# Substitutions in a nanobody against an XRE family regulator

The starting design is a 125-residue nanobody modelled with all three CDR loops against an XRE family transcriptional regulator from Eubacteriales.

Target: MSLEKNIARFIKNRGIQLTVISRATGIPYMALYDTFFNEKKERQIRGKELIAVSDFLGINPKEFTDNSDGEGTREK

Starting nanobody: DVQLVESGGGLVQPGGSLRLSCAASGRSIRTDLVGWFRQAPGKAREFVVAIHGNYPINDAVSLEGRFTISRDNAKNTVYLQINSLRPEDTAVYYCASSRRVNDDTLYRPSAFDYWGQGTLVTVSS

This is the structural model for those sequences.
């Protein structure tokens, strides 16, 4: 599962709205939507966006690479 | 699941400053929404400021620039710096946390699942 899909699962499981992320980080809502939830586009997250989103979520993005469970890897 | 304990309240002169602490135990609050509320005598509990990750979440009160939220994840603690204190800031200050962030209720006490017991800030005349 891709980095973007793992982070999207974290966002969904926590009930975090993209509008909140967009307001906090300054990333346009549609960029977030196309990255995390638009299955047809599967937009790749940009490096600066990943930093900002990770800072907002309080996550370490390394824990959300392939083979993670969408809450960060603890049993890898 | 998480216990929150506020500290740092006390009696201060107008124009003074205080730093309030919200220490968490039981689990990490690194990925939680953490907020500060206050309740003056005879008033409803009101939102002051919150933080998610490293991003402050503000409203009209925090936009005056007198209230600054920060965190120290190594200590599992969130801080509220209050500057230029005024008598109308006299209140019990509460720390609260939630694992969820819902834009519709973000500024309401109902959005927060866990609460501290509060710390009293009194600003004398």
């Amino acid at each position: 599962m891709s980095l973007e899909k793992n982070i999207a699962r974290f966002i969904k499981n926590r009930g975090i709205q993209l509008t909140v992320i967009s307001r906090a980080t300054g990333i346009p809502y549609m960029a977030l939507y196309d990255t995390f939830f638009n299955e047809k586009k599967e937009r790749q997250i940009r490096g600066k966006e990943l930093i900002a989103v990770s800072d907002f979520l309080g996550i370490n993005p390394k824990e959300f690479t392939d083979n993670s469970d969408g809450e960060g890897t603890r049993e890898k | 699941d998480v216990q929150l304990v506020e500290s740092g309240g006390g009696l201060v002169q107008p124009g003074g400053s205080l730093r309030l602490s919200c220490a968490a135990s039981g689990r990490s609050i690194r990925t939680d929404l953490v907020g500060w509320f206050r309740q003056a005598p005879g008033k409803a509990r009101e939102f002051v400021v919150a933080i998610h990750g490293n991003y402050p979440i503000n409203d009209a009160v925090s936009l005056e620039g007198r209230f600054t939220i920060s965190r120290d994840n190594a200590k599992n603690t969130v801080y509220l710096q209050i500057n230029s204190l005024r008598p109308e800031d006299t209140a019990v200050y509460y720390c609260a946390s939630s694992r969820r962030v819902n834009d519709d209720t973000l500024y309401r006490p109902s959005a927060f699942d866990y609460w501290g017991q509060g710390t009293l800030v009194t600003v004398s005349s």

CDR1 sits by target Arg14 and Gly58, CDR2 follows the backbone of target Asp55 and Phe56, and CDR3 covers target Ile16 to Arg23. Numbering is sequential along each chain, and residues are the binder's unless marked as the target's. All structures and outcomes are computational estimates, not measurements.

1. What happens when T31N and N54R come together? Thr31 touches target Phe10 and Gly58 and hydrogen-bonds to target Arg14, while Asn54 pairs backbones with target Asp55. The mutant ranks far worse than the start. It has no reliable pose, so contacts cannot tell us why.

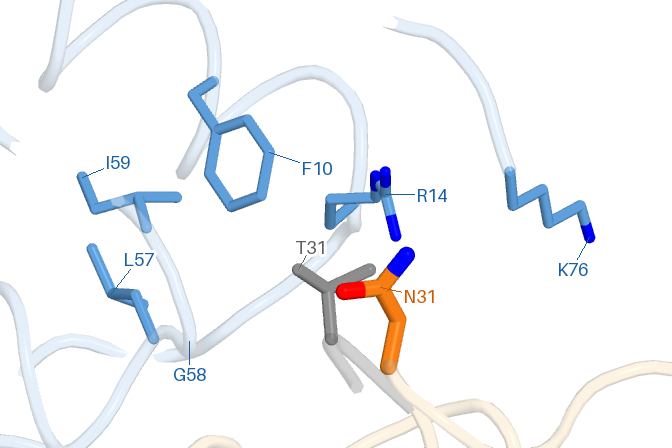
T31N near target Phe10, Arg14 and Gly58, with the old side chain gray, the new orange and target residues blue. Each close-up shows one of several predicted models, with close polar atoms joined by dashes; the description keeps to bonds found in a majority of the models.

2. How do the hydrophobic substitutions H52I and D103M fare? His52 hydrogen-bonds to target Phe56, and Asp103 to target Gln17 and Thr19, with a salt bridge to target Arg23. The pair is predicted to destabilize the complex greatly. No dependable pose emerges, perhaps because neither new side chain can replace those polar bonds.

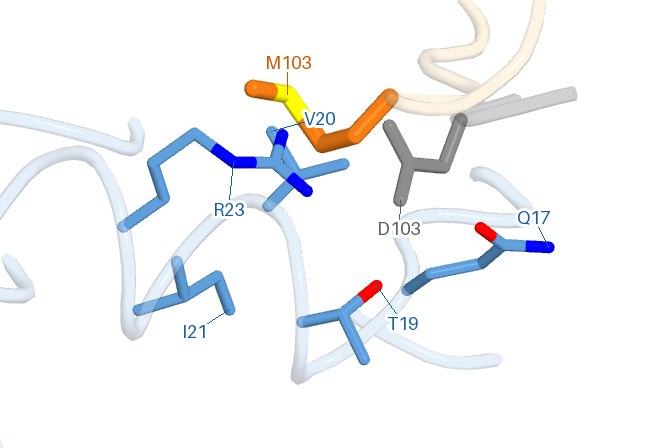
D103M, laid onto the earlier pose, near target Gln17, Thr19 and Arg23.

3. What if T31N, beside target Arg14, comes with Y55G instead? Tyr55 lies against target Ala24, Thr25, Asp55 and Phe56. This is a poorer predicted binder than the start. Its placement is uncertain, though glycine would presumably leave that patch bare.

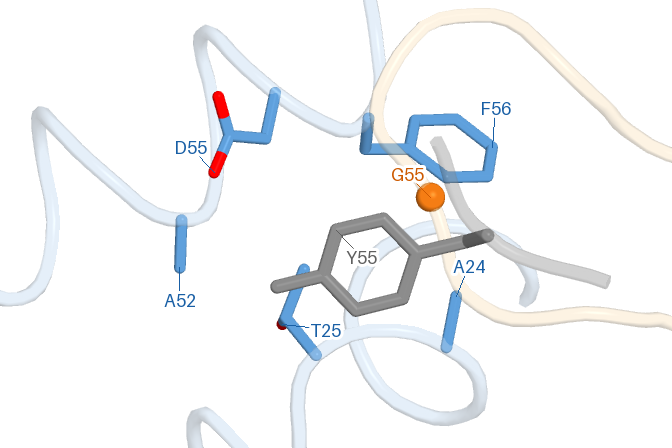
Y55G, laid onto the earlier pose, near target Ala24, Thr25 and Phe56.

4. What does H52Q do alone? His52 bonds to the backbone of target Phe56 and touches both it and target Leu57. The substitution is predicted to improve binding, making this mutant the incumbent, the design we build on. Gln52 keeps only the target Phe56 contacts; at target Arg14, Arg99 gains packing and Thr31 loses its backbone bond. A flexible amide may supply the ring's hydrogen bond with an easier fit.

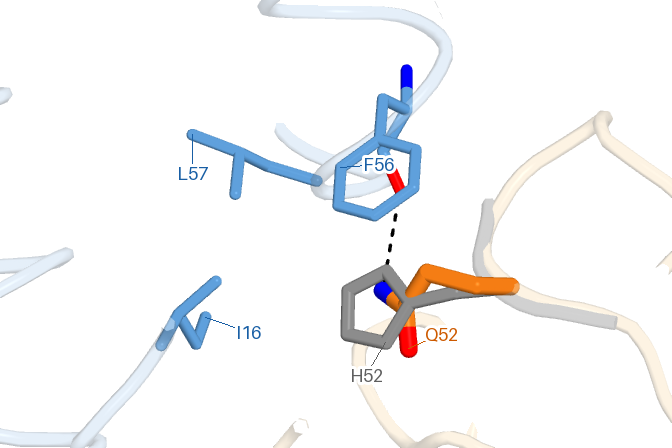
H52Q beside target Phe56 and Leu57.

5. What should we expect of R100V with L106Y? Arg100 grazes target Arg14 and Gly15, and Leu106 rests on target Val20. The pair is predicted to be strongly deleterious. Val100 keeps the faint contacts, but Tyr106 merely brushes target Arg23, and Asp103 loses its bond to target Thr19. The ring may fit poorly where leucine sits.

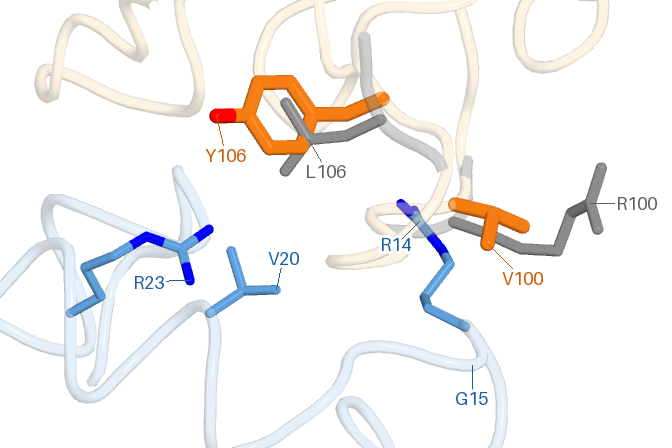
R100V and L106Y with target Arg14, Gly15, Val20 and Arg23.

6. How about R30N with Y55R? Arg30 bonds to the backbone of target Gly58, and Tyr55 covers the patch around target Ala24. The mutant ranks far below the incumbent and cannot be placed reliably. Putting a charge on a largely nonpolar patch is one possible cost.

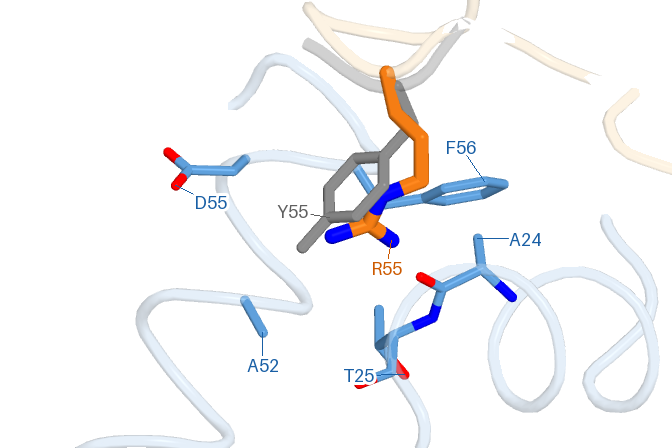
Y55R, laid onto the earlier pose, near target Ala24 and Phe56.

7. What follows from Q52L and S98G? Gln52 bonds to target Phe56, whereas Ser98 has no lasting contact. Together they are predicted to impair binding severely, and the pose is unresolved. Leucine, like isoleucine earlier, lacks a side-chain hydrogen-bond donor, although glycine might also loosen CDR3.

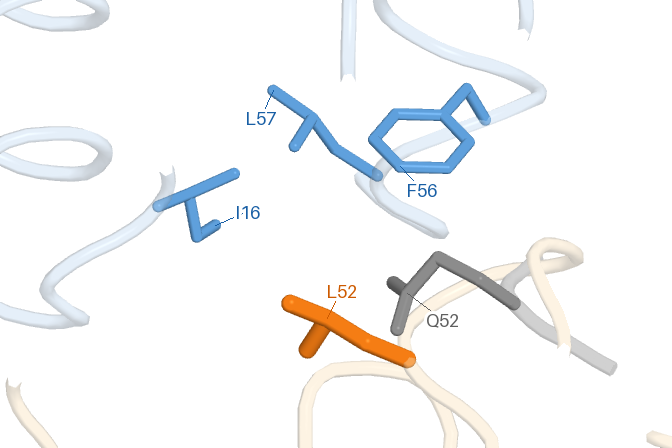
Q52L near target Ile16, Phe56 and Leu57.

8. What do two serines, T31S and N102S, bring? Thr31 contacts target Phe10, Arg14 and Gly58, while Asn102 now only skims target Gln17 and Val20. The mutant ranks better and becomes the incumbent. Ser31 hydrogen-bonds to target Arg14 and Gly58, Ser102 bonds to and rests against target Gln17, and Asp32 gains a salt bridge with target Arg14. Smaller side chains may let these polar partners meet.

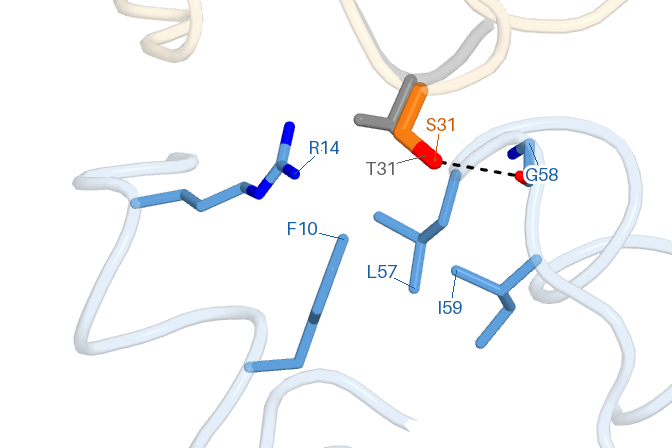
T31S beside target Phe10, Arg14 and Gly58.

9. Does N54H matter, given that Asn54 holds target Asp55 backbone to backbone? It is predicted to destabilize the complex. His54 keeps the same bond, so the contacts leave this unexplained.

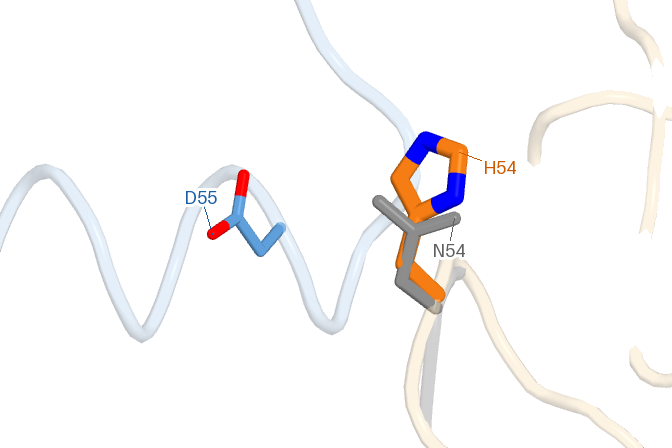
N54H beside target Asp55.

10. What about two aromatics, N54W and R100Y? Asn54 has its bond to target Asp55, and Arg100 lightly meets target Arg14 and Gly15. The result is a far poorer predicted binder with no trustworthy pose. Arginine, histidine and tryptophan may all disturb the loop at position 54, but only histidine is tested alone.

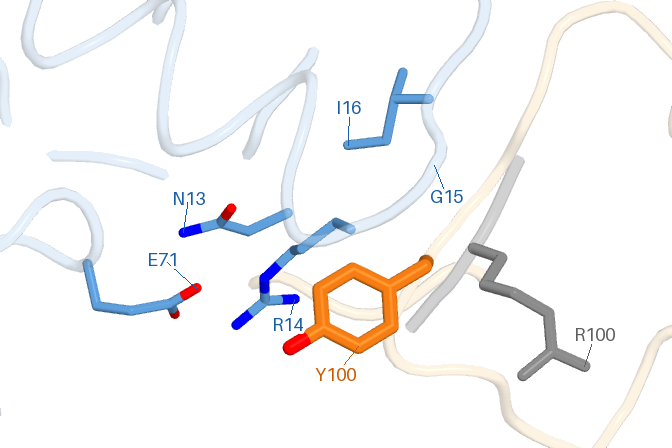
R100Y, laid onto the earlier pose, near target Arg14 and Gly15.

11. Where do Y55P and V101L lead? Tyr55 lies on target Ala24 and Phe56; Val101 touches target Ile16 and Val20 and pairs backbones with target Gln17. The mutant ranks far worse. Without a credible pose, we can only suspect that proline distorts CDR2 or leucine crowds CDR3.

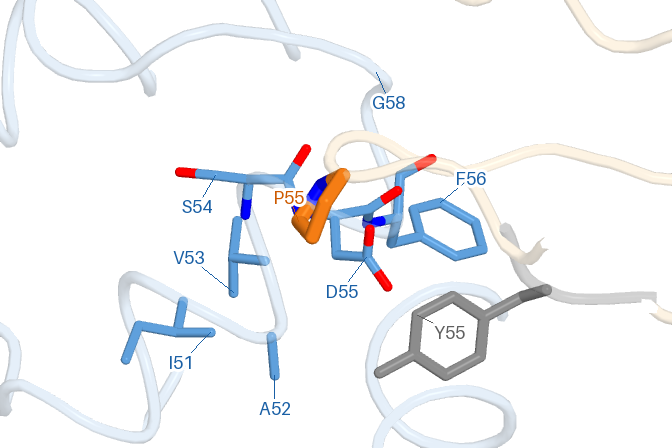
Y55P, laid onto the earlier pose, near target Ala52, Asp55 and Phe56.

12. Do L106M and F112Y change anything, when neither Leu106 nor Phe112 now touches the target consistently? They are predicted to stabilize the complex, and both are kept. Met106 reaches target Val20 while Tyr112 stays off the interface; Ser102 loses its bond to target Gln17, and Asp103 its packing against target Val20. Methionine's reach is a plausible cause, though it is not isolated.

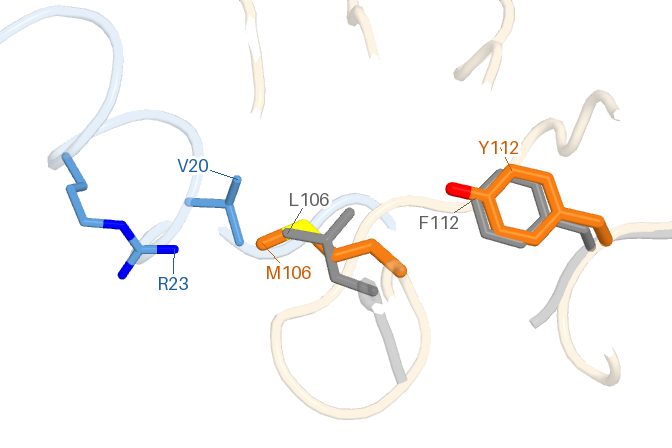
L106M and F112Y with target Val20 and Arg23.

13. How does S31T with D103N compare? Ser31 bonds to target Arg14 and Gly58, and Asp103 to target Gln17 and Arg23. This mutant is predicted to impair binding. Thr31 regains its packing, and Asn103 hydrogen-bonds to target Gln17, Thr19 and Arg23, but the salt bridges from positions 32 and 103 both vanish. Charge pairing seems worth more here than extra neutral contacts.

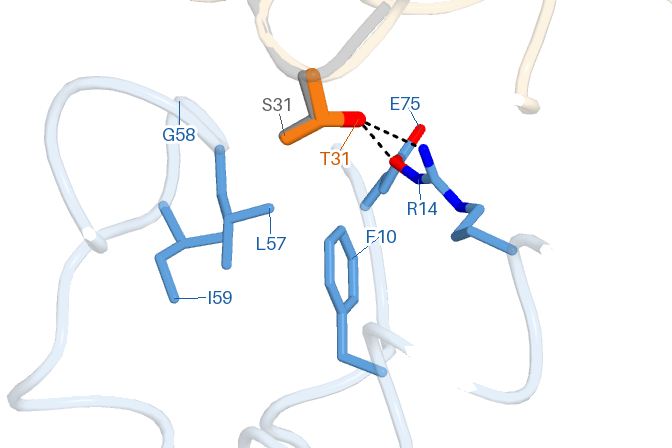
S31T beside target Phe10, Arg14 and Gly58.

14. What if S102N and M106L restore two original residues? Ser102 leans on target Gln17, and Met106 on target Val20. The mutant ranks worse. Asn102 makes only glancing contact, Leu106 has no steady partner, and Arg99 leaves target Arg14. Asp103 regains target Val20, apparently too little to offset the lost packing.

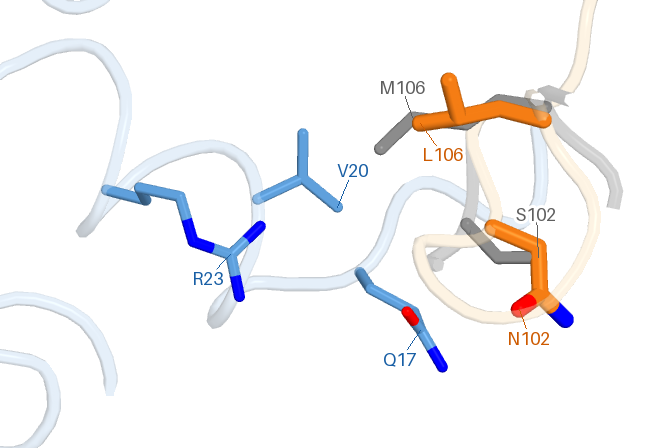
S102N and M106L with target Gln17, Val20 and Arg23.

15. What comes of Y55K with D103G? Tyr55 spans target Ala24, Thr25, Asp55 and Phe56, and Asp103 pairs with target Arg23. The combination is predicted to be highly deleterious. Lys55 touches only target Phe56, Gly103 keeps just the backbone bond to target Gln17, and Met106 leaves target Val20. New links from Arg99 to target Glu71 and Ser102 to target Gln17 seem unable to replace the ring and carboxylate.

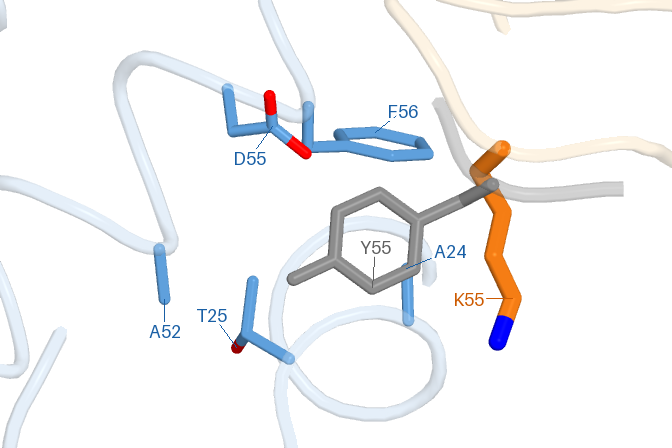
Y55K near target Ala24, Thr25, Asp55 and Phe56.

16. Which way do R30T and S102Y move the ranking? Arg30 bonds to target Gly58, and Ser102 touches target Gln17. They give a poorer predicted binder. Tyr102 spreads over target Gly15 and Gln17, while Thr30 touches target Gly58 without bonding to it. Losing arginine's reach may outweigh the added packing.

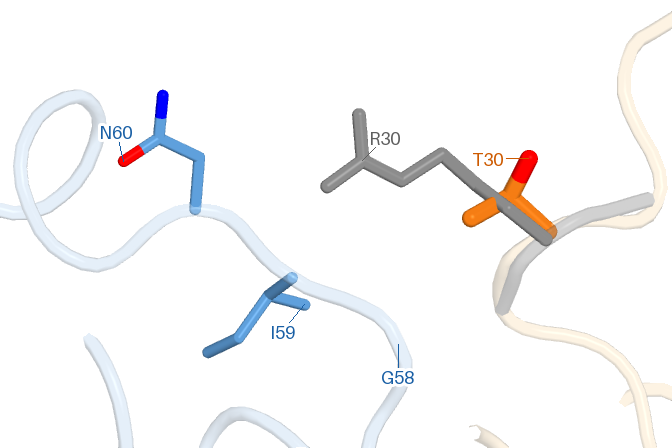
R30T beside target Gly58, Ile59 and Asn60.

17. What is the effect of R99I with A111G? Arg99 lies against target Arg14, and Ala111 has no regular partner. The pair is predicted to be beneficial and gives a new incumbent. Ile99 keeps the packing, Gly111 makes no steady contact, and Val101 gains a backbone bond to target Gly15. Relief of repulsion between two arginines is a likely reason, although Gly111 may contribute.

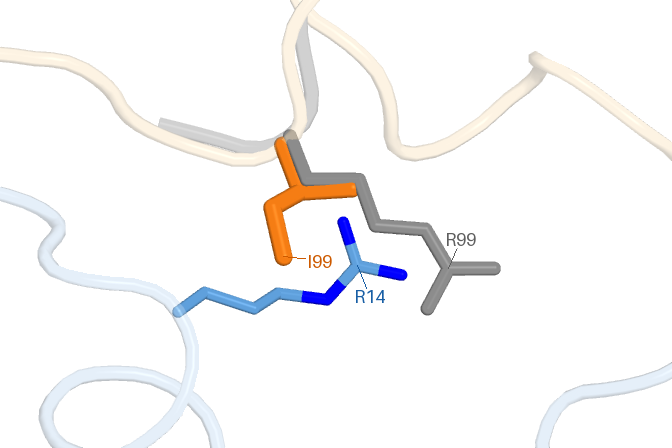
R99I beside target Arg14.

18. And I99D with Y107A? Ile99 rests on target Arg14, and Tyr107 brushes target Arg23. The mutant ranks worse. Asp99 only grazes target Arg14 and Ile16, forming no salt bridge, and Ala107 has no lasting contact. Position 99 may need packing more than opposite charge, though losing Tyr107 could also matter.

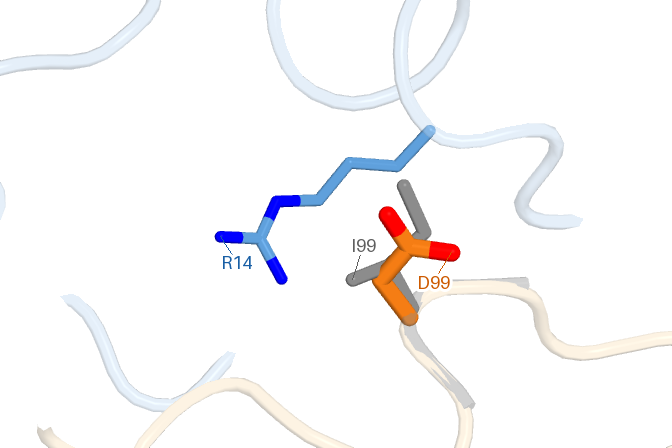
I99D beside target Arg14.

19. How do G53Y and S102R play out? Gly53 pairs backbones with target Phe56, and Ser102 now just skims target Gln17 and Val20. They are predicted to destabilize the complex. Tyr53 meets target Asp55 and Gly58, and Arg102 meets target Gln17, but the backbone bond is gone, perhaps because it needs glycine's compactness.

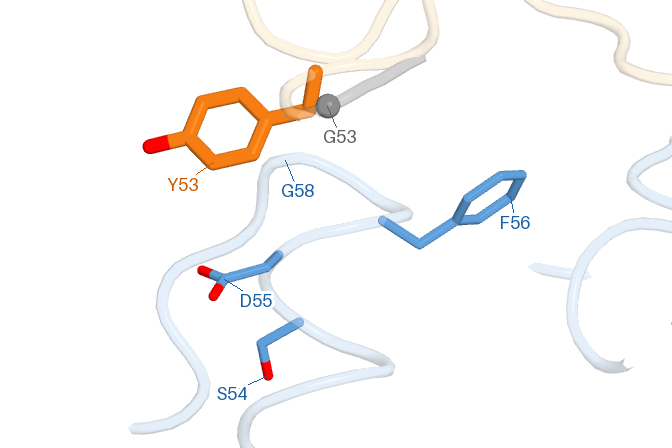
G53Y near target Asp55, Phe56 and Gly58.

The best design is mutant 17, a far better predicted binder than the start, with a confidently modelled interface. It carries T31S, H52Q, R99I, N102S, L106M, A111G and F112Y.

Final nanobody: DVQLVESGGGLVQPGGSLRLSCAASGRSIRSDLVGWFRQAPGKAREFVVAIQGNYPINDAVSLEGRFTISRDNAKNTVYLQINSLRPEDTAVYYCASSIRVSDDTMYRPSGYDYWGQGTLVTVSS

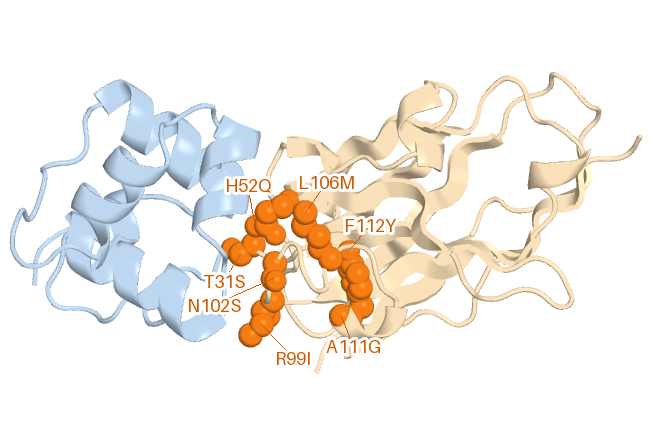
The final complex, with the target pale blue, the binder pale orange and substituted side chains as orange spheres.

What, then, does this target want? The predictions favor acidic partners for its arginines: Asp32 for target Arg14 and Asp103 for target Arg23. In CDR1 they favor a small, polar Ser31 and a long Arg30, which in the final model forms a salt bridge with target Glu63. In CDR2 they favor a flexible donor in Gln52, backbone bonds from Gly53 and Asn54, and the ring of Tyr55 across target Ala24 and Phe56. In CDR3 they favor nonaromatic hydrophobic packing, with Ile99 on target Arg14, Val101 on target Ile16 and Val20, and Met106 on target Val20, alongside a small Ser102.

The predictions argue against hydrophobic residues at binder position 52, bulk at 53 or 54, charge at 99, and removing Tyr55 or Asp103. Most of these preferences are inferred from paired substitutions, since only H52Q and N54H are tested alone.